Our target is a YdhG-like domain-containing protein.

The target sequence, which may be a single domain of it: MATPKEPVTVPTEVSVDDFLAAVPDERRRADAGRLRAIMGEVTGEPAVLWGPSIVGFGSYHYTYDSGRTGDAPLVSFSPRKQHLVVYLMGGFEDRYGRILERLGPHRAGKGCLYLKRLDTVDESALRELIERTARVHQGVDRASRR

The starting antibody Fv, numbered sequentially along each chain: VH: EVQLQQSGPVLVKPGASVKISCKASGYTSTSYFAHWVRQSNGKSLEWIGRIFPRYGDTSYKHNFKDKASLTVDKSSSTAYMELHSLTSEDSAVYYCARGLFSYWGQGTTLTVSS VL: QAVVTQESALTTSPGETVTLTCRSSTGAVTDKHQANWVQEKPDHLFTGLIAGTSYRLPGVPARFSGSLIGDKAALTITGAQTEDEAIYFCALQYNRLYVFGGGTKLTVL

Here is the predicted structure of the unmutated complex.
């Protein structure tokens, strides 16, 4: 199963503060600010805007079996019209079923966790998903991407 | 309800080692960095290092790499800092702080005196 | 190596707006330094105020805000109150390591 998008995005110099302030929905904006703080605390990395809409933390280099290479944030999120999308690359959807059972309302796809609101989500479970995903990519084997 | 409770004041002679504790309550401590910071005689704060309790990985300010050792006991939600080869220059108040420096312990006064 | 510099002391009055600044010896302070602001009240009572330049931590009064102003990080207290008399430290991150400034003693008269 492929991820929803190919990782073609790169870090920018665009202010994350300005990007998040421009999110029109007040509740989405507040949840995005909270998620930025959570990811910053768990990873110990600065927030960087990747491409037009992905707030990423840290980076790792990957190589596909095809020989294609690139960089990706350790963890990231994007405030979208309908959801907060949390990017948890490296197989969270298969690895962490018990954590997902604790999480509360969500939808999970390959590499993507979709949340409507953070106040309905078990924050401890969310933090654990984020930290375990970041750990997979920090100083360990890069996972093959498909 | 978040609390970081540190061990009490310590008076030791030069050359000794000491272990300071920081017990976390009111939150899931394994999912937050624990920072250690010291303040000498009302001077600026010096960041010593941090540890991530779930995995035990640490980062230290370069000048503290041989001075401090950070560990955790996950079952008791307690972080520890051991300070080695103490000199009078290590006399200070030592603090633990949760990630983002959001909540702080009450401080542990260390006095190194002959 | 990196030195973080703050005003040593500032005086304000209740109801006034005051801005504290935080400068890096390495150049301009940016979002990458993830400025943190911490308040020290008497009896060694430390409390975090701002993280990540501008994120006001839970429970912190709305009169506190963080920003970048020019080449510096800034903490602004809009409508200072007498209980805001304290020492304020900033911390800047450099490659996962932190450096604290010398602290600003704020007097509210």

Every structure and outcome here is predicted by a model, and none is measured.

## Step 1: heavy 33, light 96

We begin with F to Y at heavy position 33 and R to Q at light position 96. Heavy F33 rests against the target's E41, and light R96 forms a salt bridge with its E45. From here on, residues without a heavy or light label belong to the target.

This variant is predicted to lower affinity, so the starting design remains the running best. The tyrosine adds contact with V42, and the glutamine hydrogen-bonds to the T43 backbone. These gains may not repay the lost salt bridge, though we cannot separate the two substitutions.

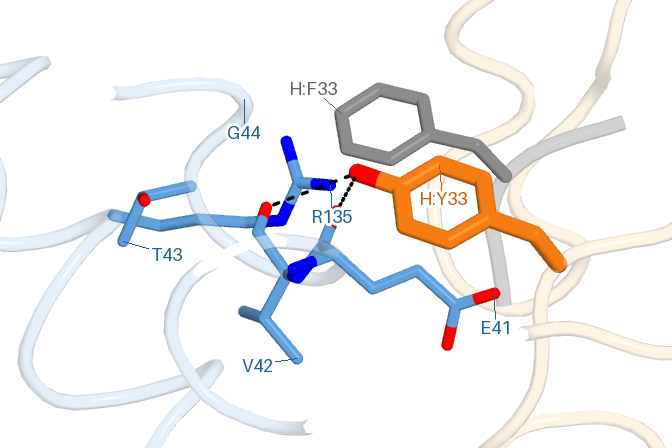
F to Y at heavy position 33 near E41 and V42, with the old side chain gray, the new one orange and target residues blue. Throughout, dashed lines are the polar contacts of just the one model drawn; the text goes by what most predictions agree on, which may be fewer bonds.

## Step 2: light 31, 54 and 57

In the light chain, we try D to S at position 31, S to G at 54 and L to Y at 57. Light D31 hydrogen-bonds to S15 but lies near the like-charged D17. Light S54 grazes D17, and light L57 has no steady contact.

With these substitutions, predicted binding improves, and all three enter the running best. The serine hydrogen-bonds to S15, D17 and the backbone of V16 and D17. The tyrosine hydrogen-bonds to E41, while the glycine makes no lasting contact. The added hydrogen bonds plausibly contribute.

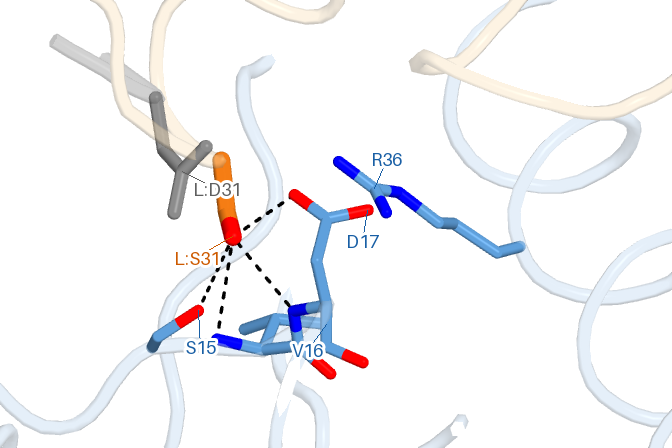
D to S at light position 31, with S15, V16, D17 and R36.

## Step 3: heavy 52

Next comes F to Q at heavy position 52, in CDR-H2, where the ring lies against V42 and E131.

We expect essentially no effect on affinity, and the running best stays. The glutamine only brushes E131, and heavy S31 loses its hydrogen bond to that residue. Apparently the ring's packing is dispensable here.

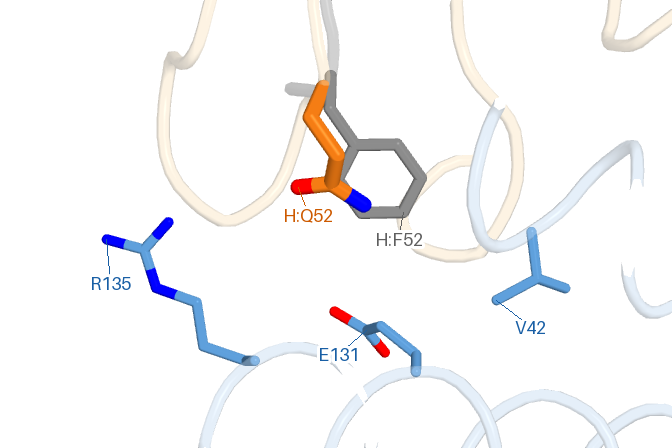
F to Q at heavy position 52, with V42, E131 and R135.

## Step 4: heavy 52, light 34

Now take F to W at heavy position 52 with Q to L at light position 34. Heavy F52 touches V42 and E131. Light Q34 meets a target loop, contacting P46 and hydrogen-bonding to the E45 backbone.

This variant is predicted to lower affinity sharply, and we drop it. No reliable pose emerges, so we have no new contacts to read. Tryptophan may be too bulky, or leucine may cost a useful hydrogen bond.

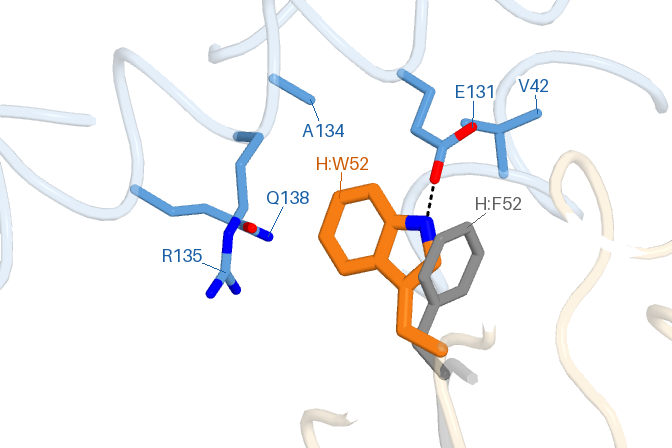
F to W at heavy position 52, with V42, E131 and R135 among its neighbors.

## Step 5: heavy 54, light 32 and 55

Here we have R to N at heavy position 54, K to Y at light position 32 and Y to W at light position 55. Heavy R54 forms a salt bridge with E131, and light K32 with E13. Light Y55 lies on a helix at G33, R34 and A37.

With this trio, modelled binding weakens greatly, and none is kept. The complex cannot be placed with confidence. Removing two salt bridges is a plausible cause, but the larger ring could also matter.

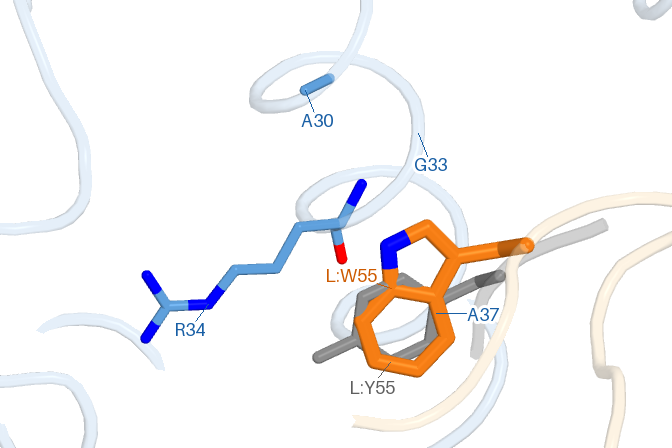
Y to W at light position 55, with A30, G33, R34 and A37.

## Step 6: light 32 and 55

We revisit the light chain with K to G at position 32 and Y to S at 55. The lysine pairs with E13 and touches V48, while the tyrosine covers G33, R34 and A37.

The predicted effect on affinity is strongly detrimental, and the running best stands. Both small residues only skim the target. Losing a charge pair and a broad packing surface together probably explains the fall.

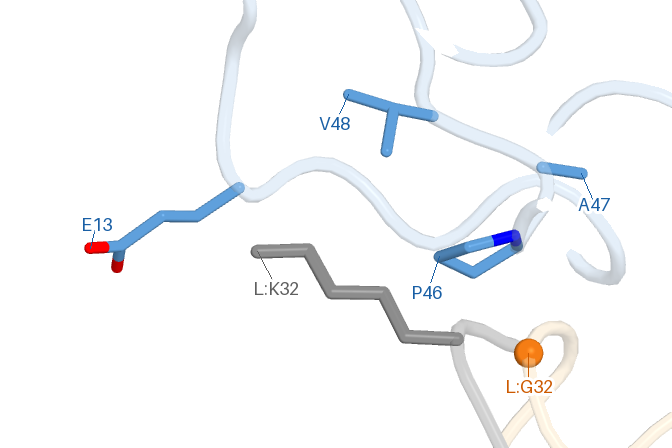
K to G at light position 32, with E13, P46, A47 and V48.

## Step 7: light 31

Consider S to V at light position 31, alone. This CDR-L1 serine hydrogen-bonds to S15, V16 and D17, and through its own backbone to R36.

The variant is predicted to be strongly affinity-lowering, so the serine stays. Valine merely leans on S15, and light T53 also loses its hydrogen bond to D17. We can infer that this site wants a side chain capable of hydrogen bonding.

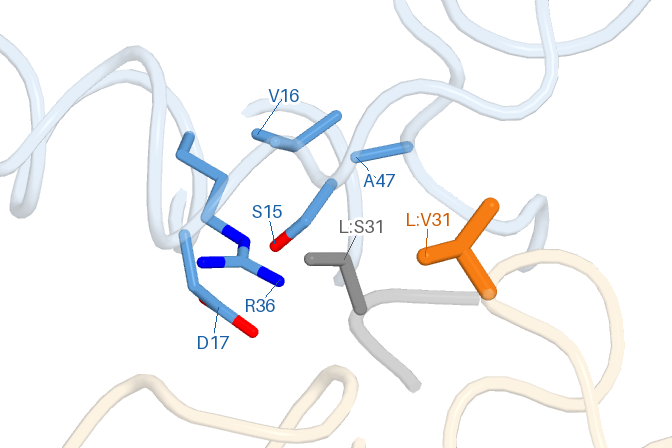
S to V at light position 31, with S15, V16, D17 and R36.

## Step 8: heavy 33 and 54, light 53

This step combines F to S at heavy position 33, R to K at heavy position 54 and T to W at light position 53. Heavy F33 sits against T43 and G44, heavy R54 pairs with E131, and light T53 hydrogen-bonds to D17.

With these substitutions, predicted binding weakens severely, and we discard them. The model finds no convincing pose. Lysine preserves the charge, so crowding by tryptophan is a tempting explanation, but any of the three could be responsible.

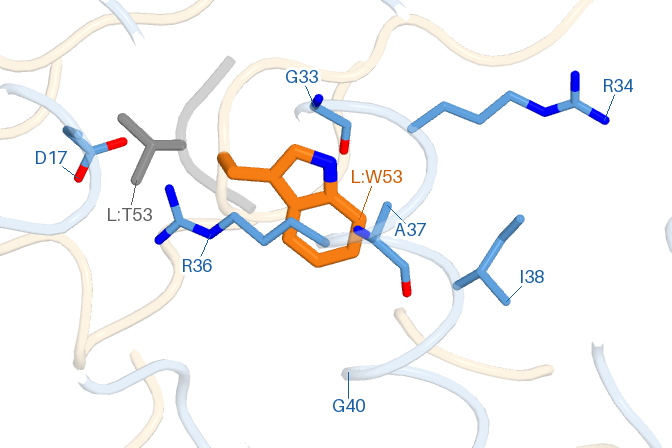
T to W at light position 53, laid onto the earlier design's pose, with D17, G33, R36 and A37.

## Step 9: light 55 and 57

In CDR-L2, we try Y to L at light position 55 and Y to D at light position 57. The first tyrosine covers G33, R34 and A37, and the second hydrogen-bonds to E41.

The computed effect on affinity is very unfavorable, so both tyrosines remain. Leucine keeps G33 and A37 but misses R34. Aspartate makes no steady contact, and its charge may be unwelcome near E41.

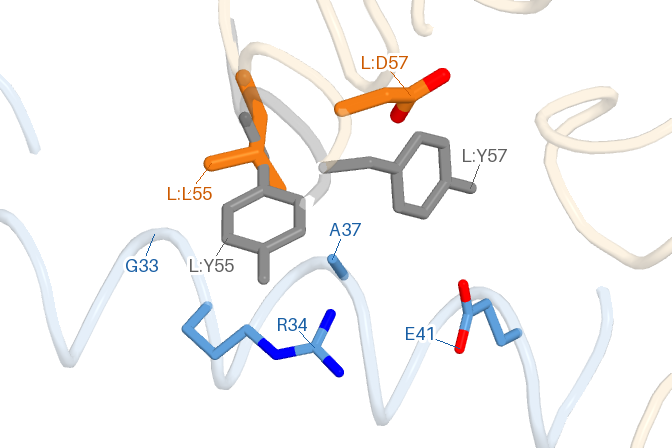
Y to L at light position 55 and Y to D at light position 57, with G33, R34, A37 and E41.

## Step 10: heavy 31 and 50, light 98

We turn to S to D at heavy position 31, R to N at heavy position 50 and Y to F at light position 98. Heavy S31 hydrogen-bonds to E131, and heavy R50 to the G44 backbone. Light Y98 grazes G44.

This variant is predicted to reduce affinity greatly and is set aside. The aspartate contacts S124 and R127 instead of E131, and the other two lose touch with the target. Repulsion from E131 and a looser hold on G44 may both contribute.

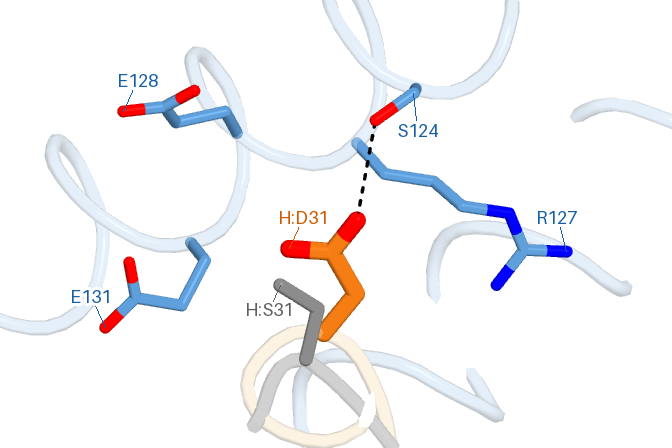
S to D at heavy position 31, with S124, R127, E128 and E131.

## Step 11: heavy 57

Now comes D to S at heavy position 57, a CDR-H2 residue that forms a salt bridge with R135.

With this single substitution, predicted binding weakens drastically, so we keep the aspartate. No dependable pose remains. Serine cannot offset the arginine's charge, which suggests that this salt bridge is an anchor.

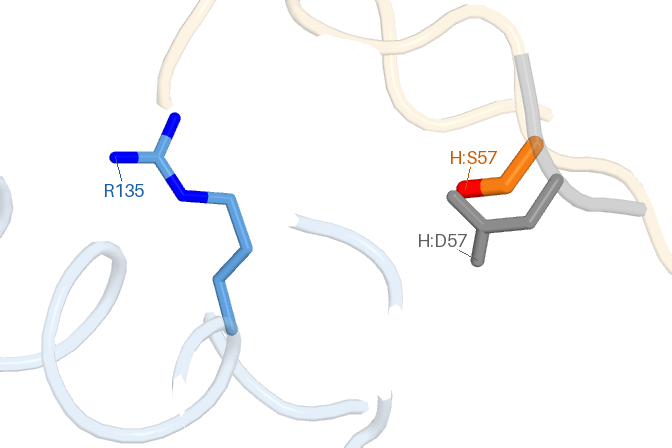
D to S at heavy position 57, with R135.

## Step 12: heavy 53

Next is P to I at heavy position 53, also in CDR-H2. The proline makes no steady contact with the target.

The predicted effect on affinity is beneficial, and the isoleucine joins the running best. It makes no steady contact either. Heavy S31 gains packing against E131, while heavy Y32 loses its hold on R127. The contacts don't explain the gain, though replacing proline may let the loop settle differently.

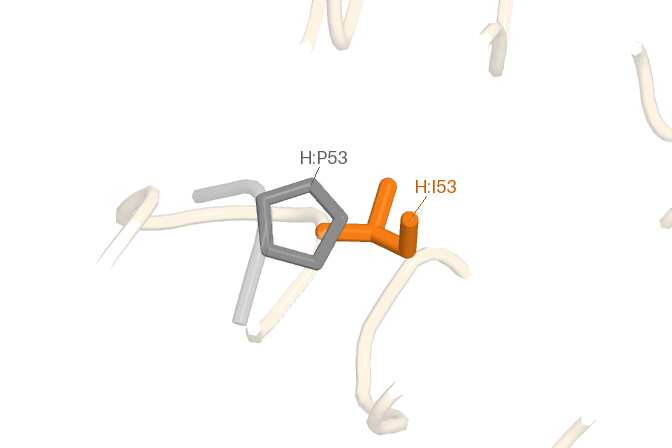
P to I at heavy position 53, with no target residue close enough to draw.

## Step 13: heavy 33, light 31

We pair F to V at heavy position 33 with S to E at light position 31. The phenylalanine rests on T43 and G44, and the serine hydrogen-bonds along S15 to D17.

This variant is predicted to enhance affinity and becomes the running best. Valine only brushes E41. Glutamate retains hydrogen bonds to S15 and the backbone of V16 and D17, packing against all three despite D17's like charge. Heavy R54 also gains a salt bridge with E128. Either gain could help, and neither substitution can take sole credit.

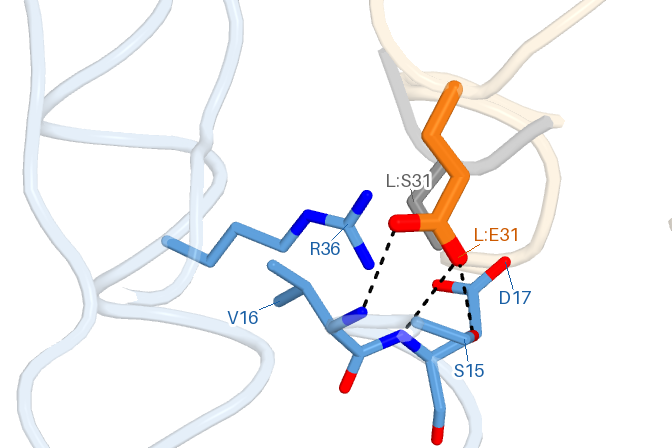
S to E at light position 31, with S15, V16, D17 and R36.

## Step 14: heavy 32, light 93

Take Y to M at heavy position 32 and Q to L at light position 93. The tyrosine lightly touches E41 and R127, and the CDR-L3 glutamine hydrogen-bonds to the G44 backbone.

With this pair, modelled binding weakens sharply, and the running best is unchanged. The pose becomes uncertain. Leucine cannot supply that hydrogen bond, although the tyrosine might also support its own loop.

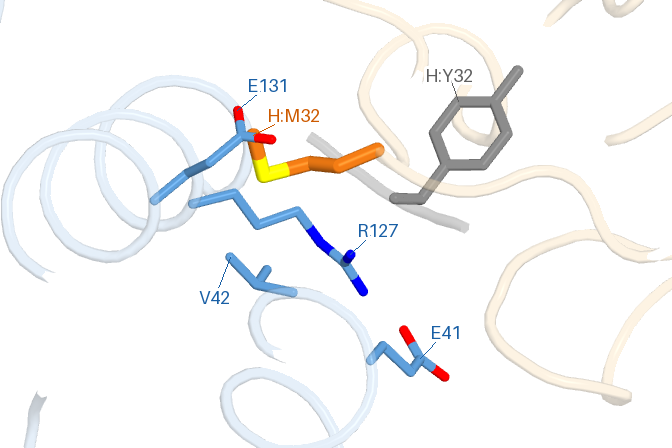
Y to M at heavy position 32, laid onto the earlier design's pose, with E41, V42, R127 and E131.

## Step 15: heavy 33, light 31 and 57

Here we try V to F at heavy position 33, E to D at light position 31 and Y to A at light position 57. Heavy V33 and light Y57 both graze E41, while light E31 grips S15, V16 and D17.

The expected effect on affinity is detrimental, so none is carried forward. Phenylalanine meets G44, and alanine makes no steady contact. Aspartate gains a salt bridge with R36 but lets go of S15 and D17, and heavy R54 loses its salt bridge with E128. The shorter acid may fit less well, but it is not tested alone.

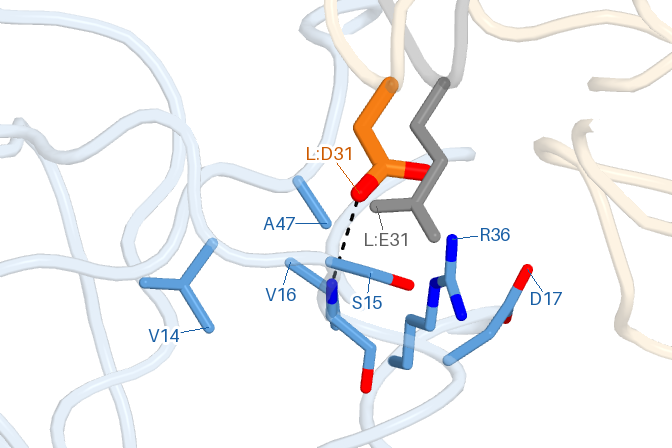
E to D at light position 31, with S15, V16, D17 and R36.

## What the target wants

The best design overall comes from step 13, with a confidently modelled interface and far better predicted binding than the start. It carries heavy V33 and I53, and light E31, G54 and Y57.

Its sequence: VH: EVQLQQSGPVLVKPGASVKISCKASGYTSTSYVAHWVRQSNGKSLEWIGRIFIRYGDTSYKHNFKDKASLTVDKSSSTAYMELHSLTSEDSAVYYCARGLFSYWGQGTTLTVSS VL: QAVVTQESALTTSPGETVTLTCRSSTGAVTEKHQANWVQEKPDHLFTGLIAGTGYRYPGVPARFSGSLIGDKAALTITGAQTEDEAIYFCALQYNRLYVFGGGTKLTVL

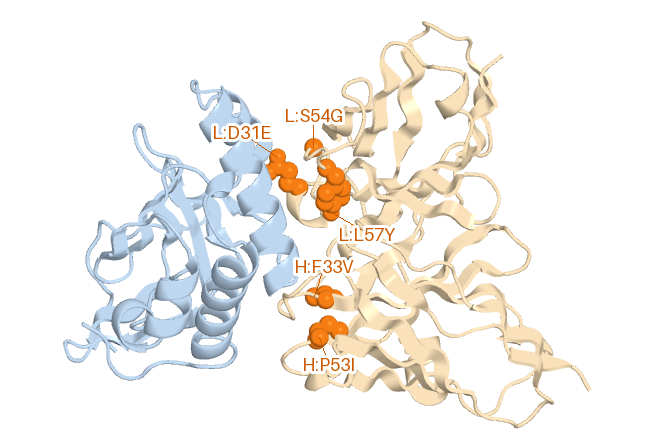
The whole final complex, with the target pale blue, the binder pale orange and side chains that differ from the start as orange spheres.

The predictions most clearly favor an acid at heavy 57 facing R135, and a hydrogen-bonding side chain, serine or glutamate, at light 31 beside S15 to D17. They also favor isoleucine over proline at heavy 53, while heavy 52 accepts either phenylalanine or glutamine.

Other preferences rest on combined substitutions and are less certain. The predictions favor positive charges at heavy 54 for E128 and E131, and at light 32 for E13. They favor tyrosine at light 55 against G33, R34 and A37, and glutamines at light 34 and 93 along the G44 to P46 loop.

What they argue against is removing these charge pairs, replacing hydrogen-bonding residues with valine or leucine, and shrinking light Y55. Tryptophan deserves caution too, since each variant that introduces one at this interface fares far worse in the model.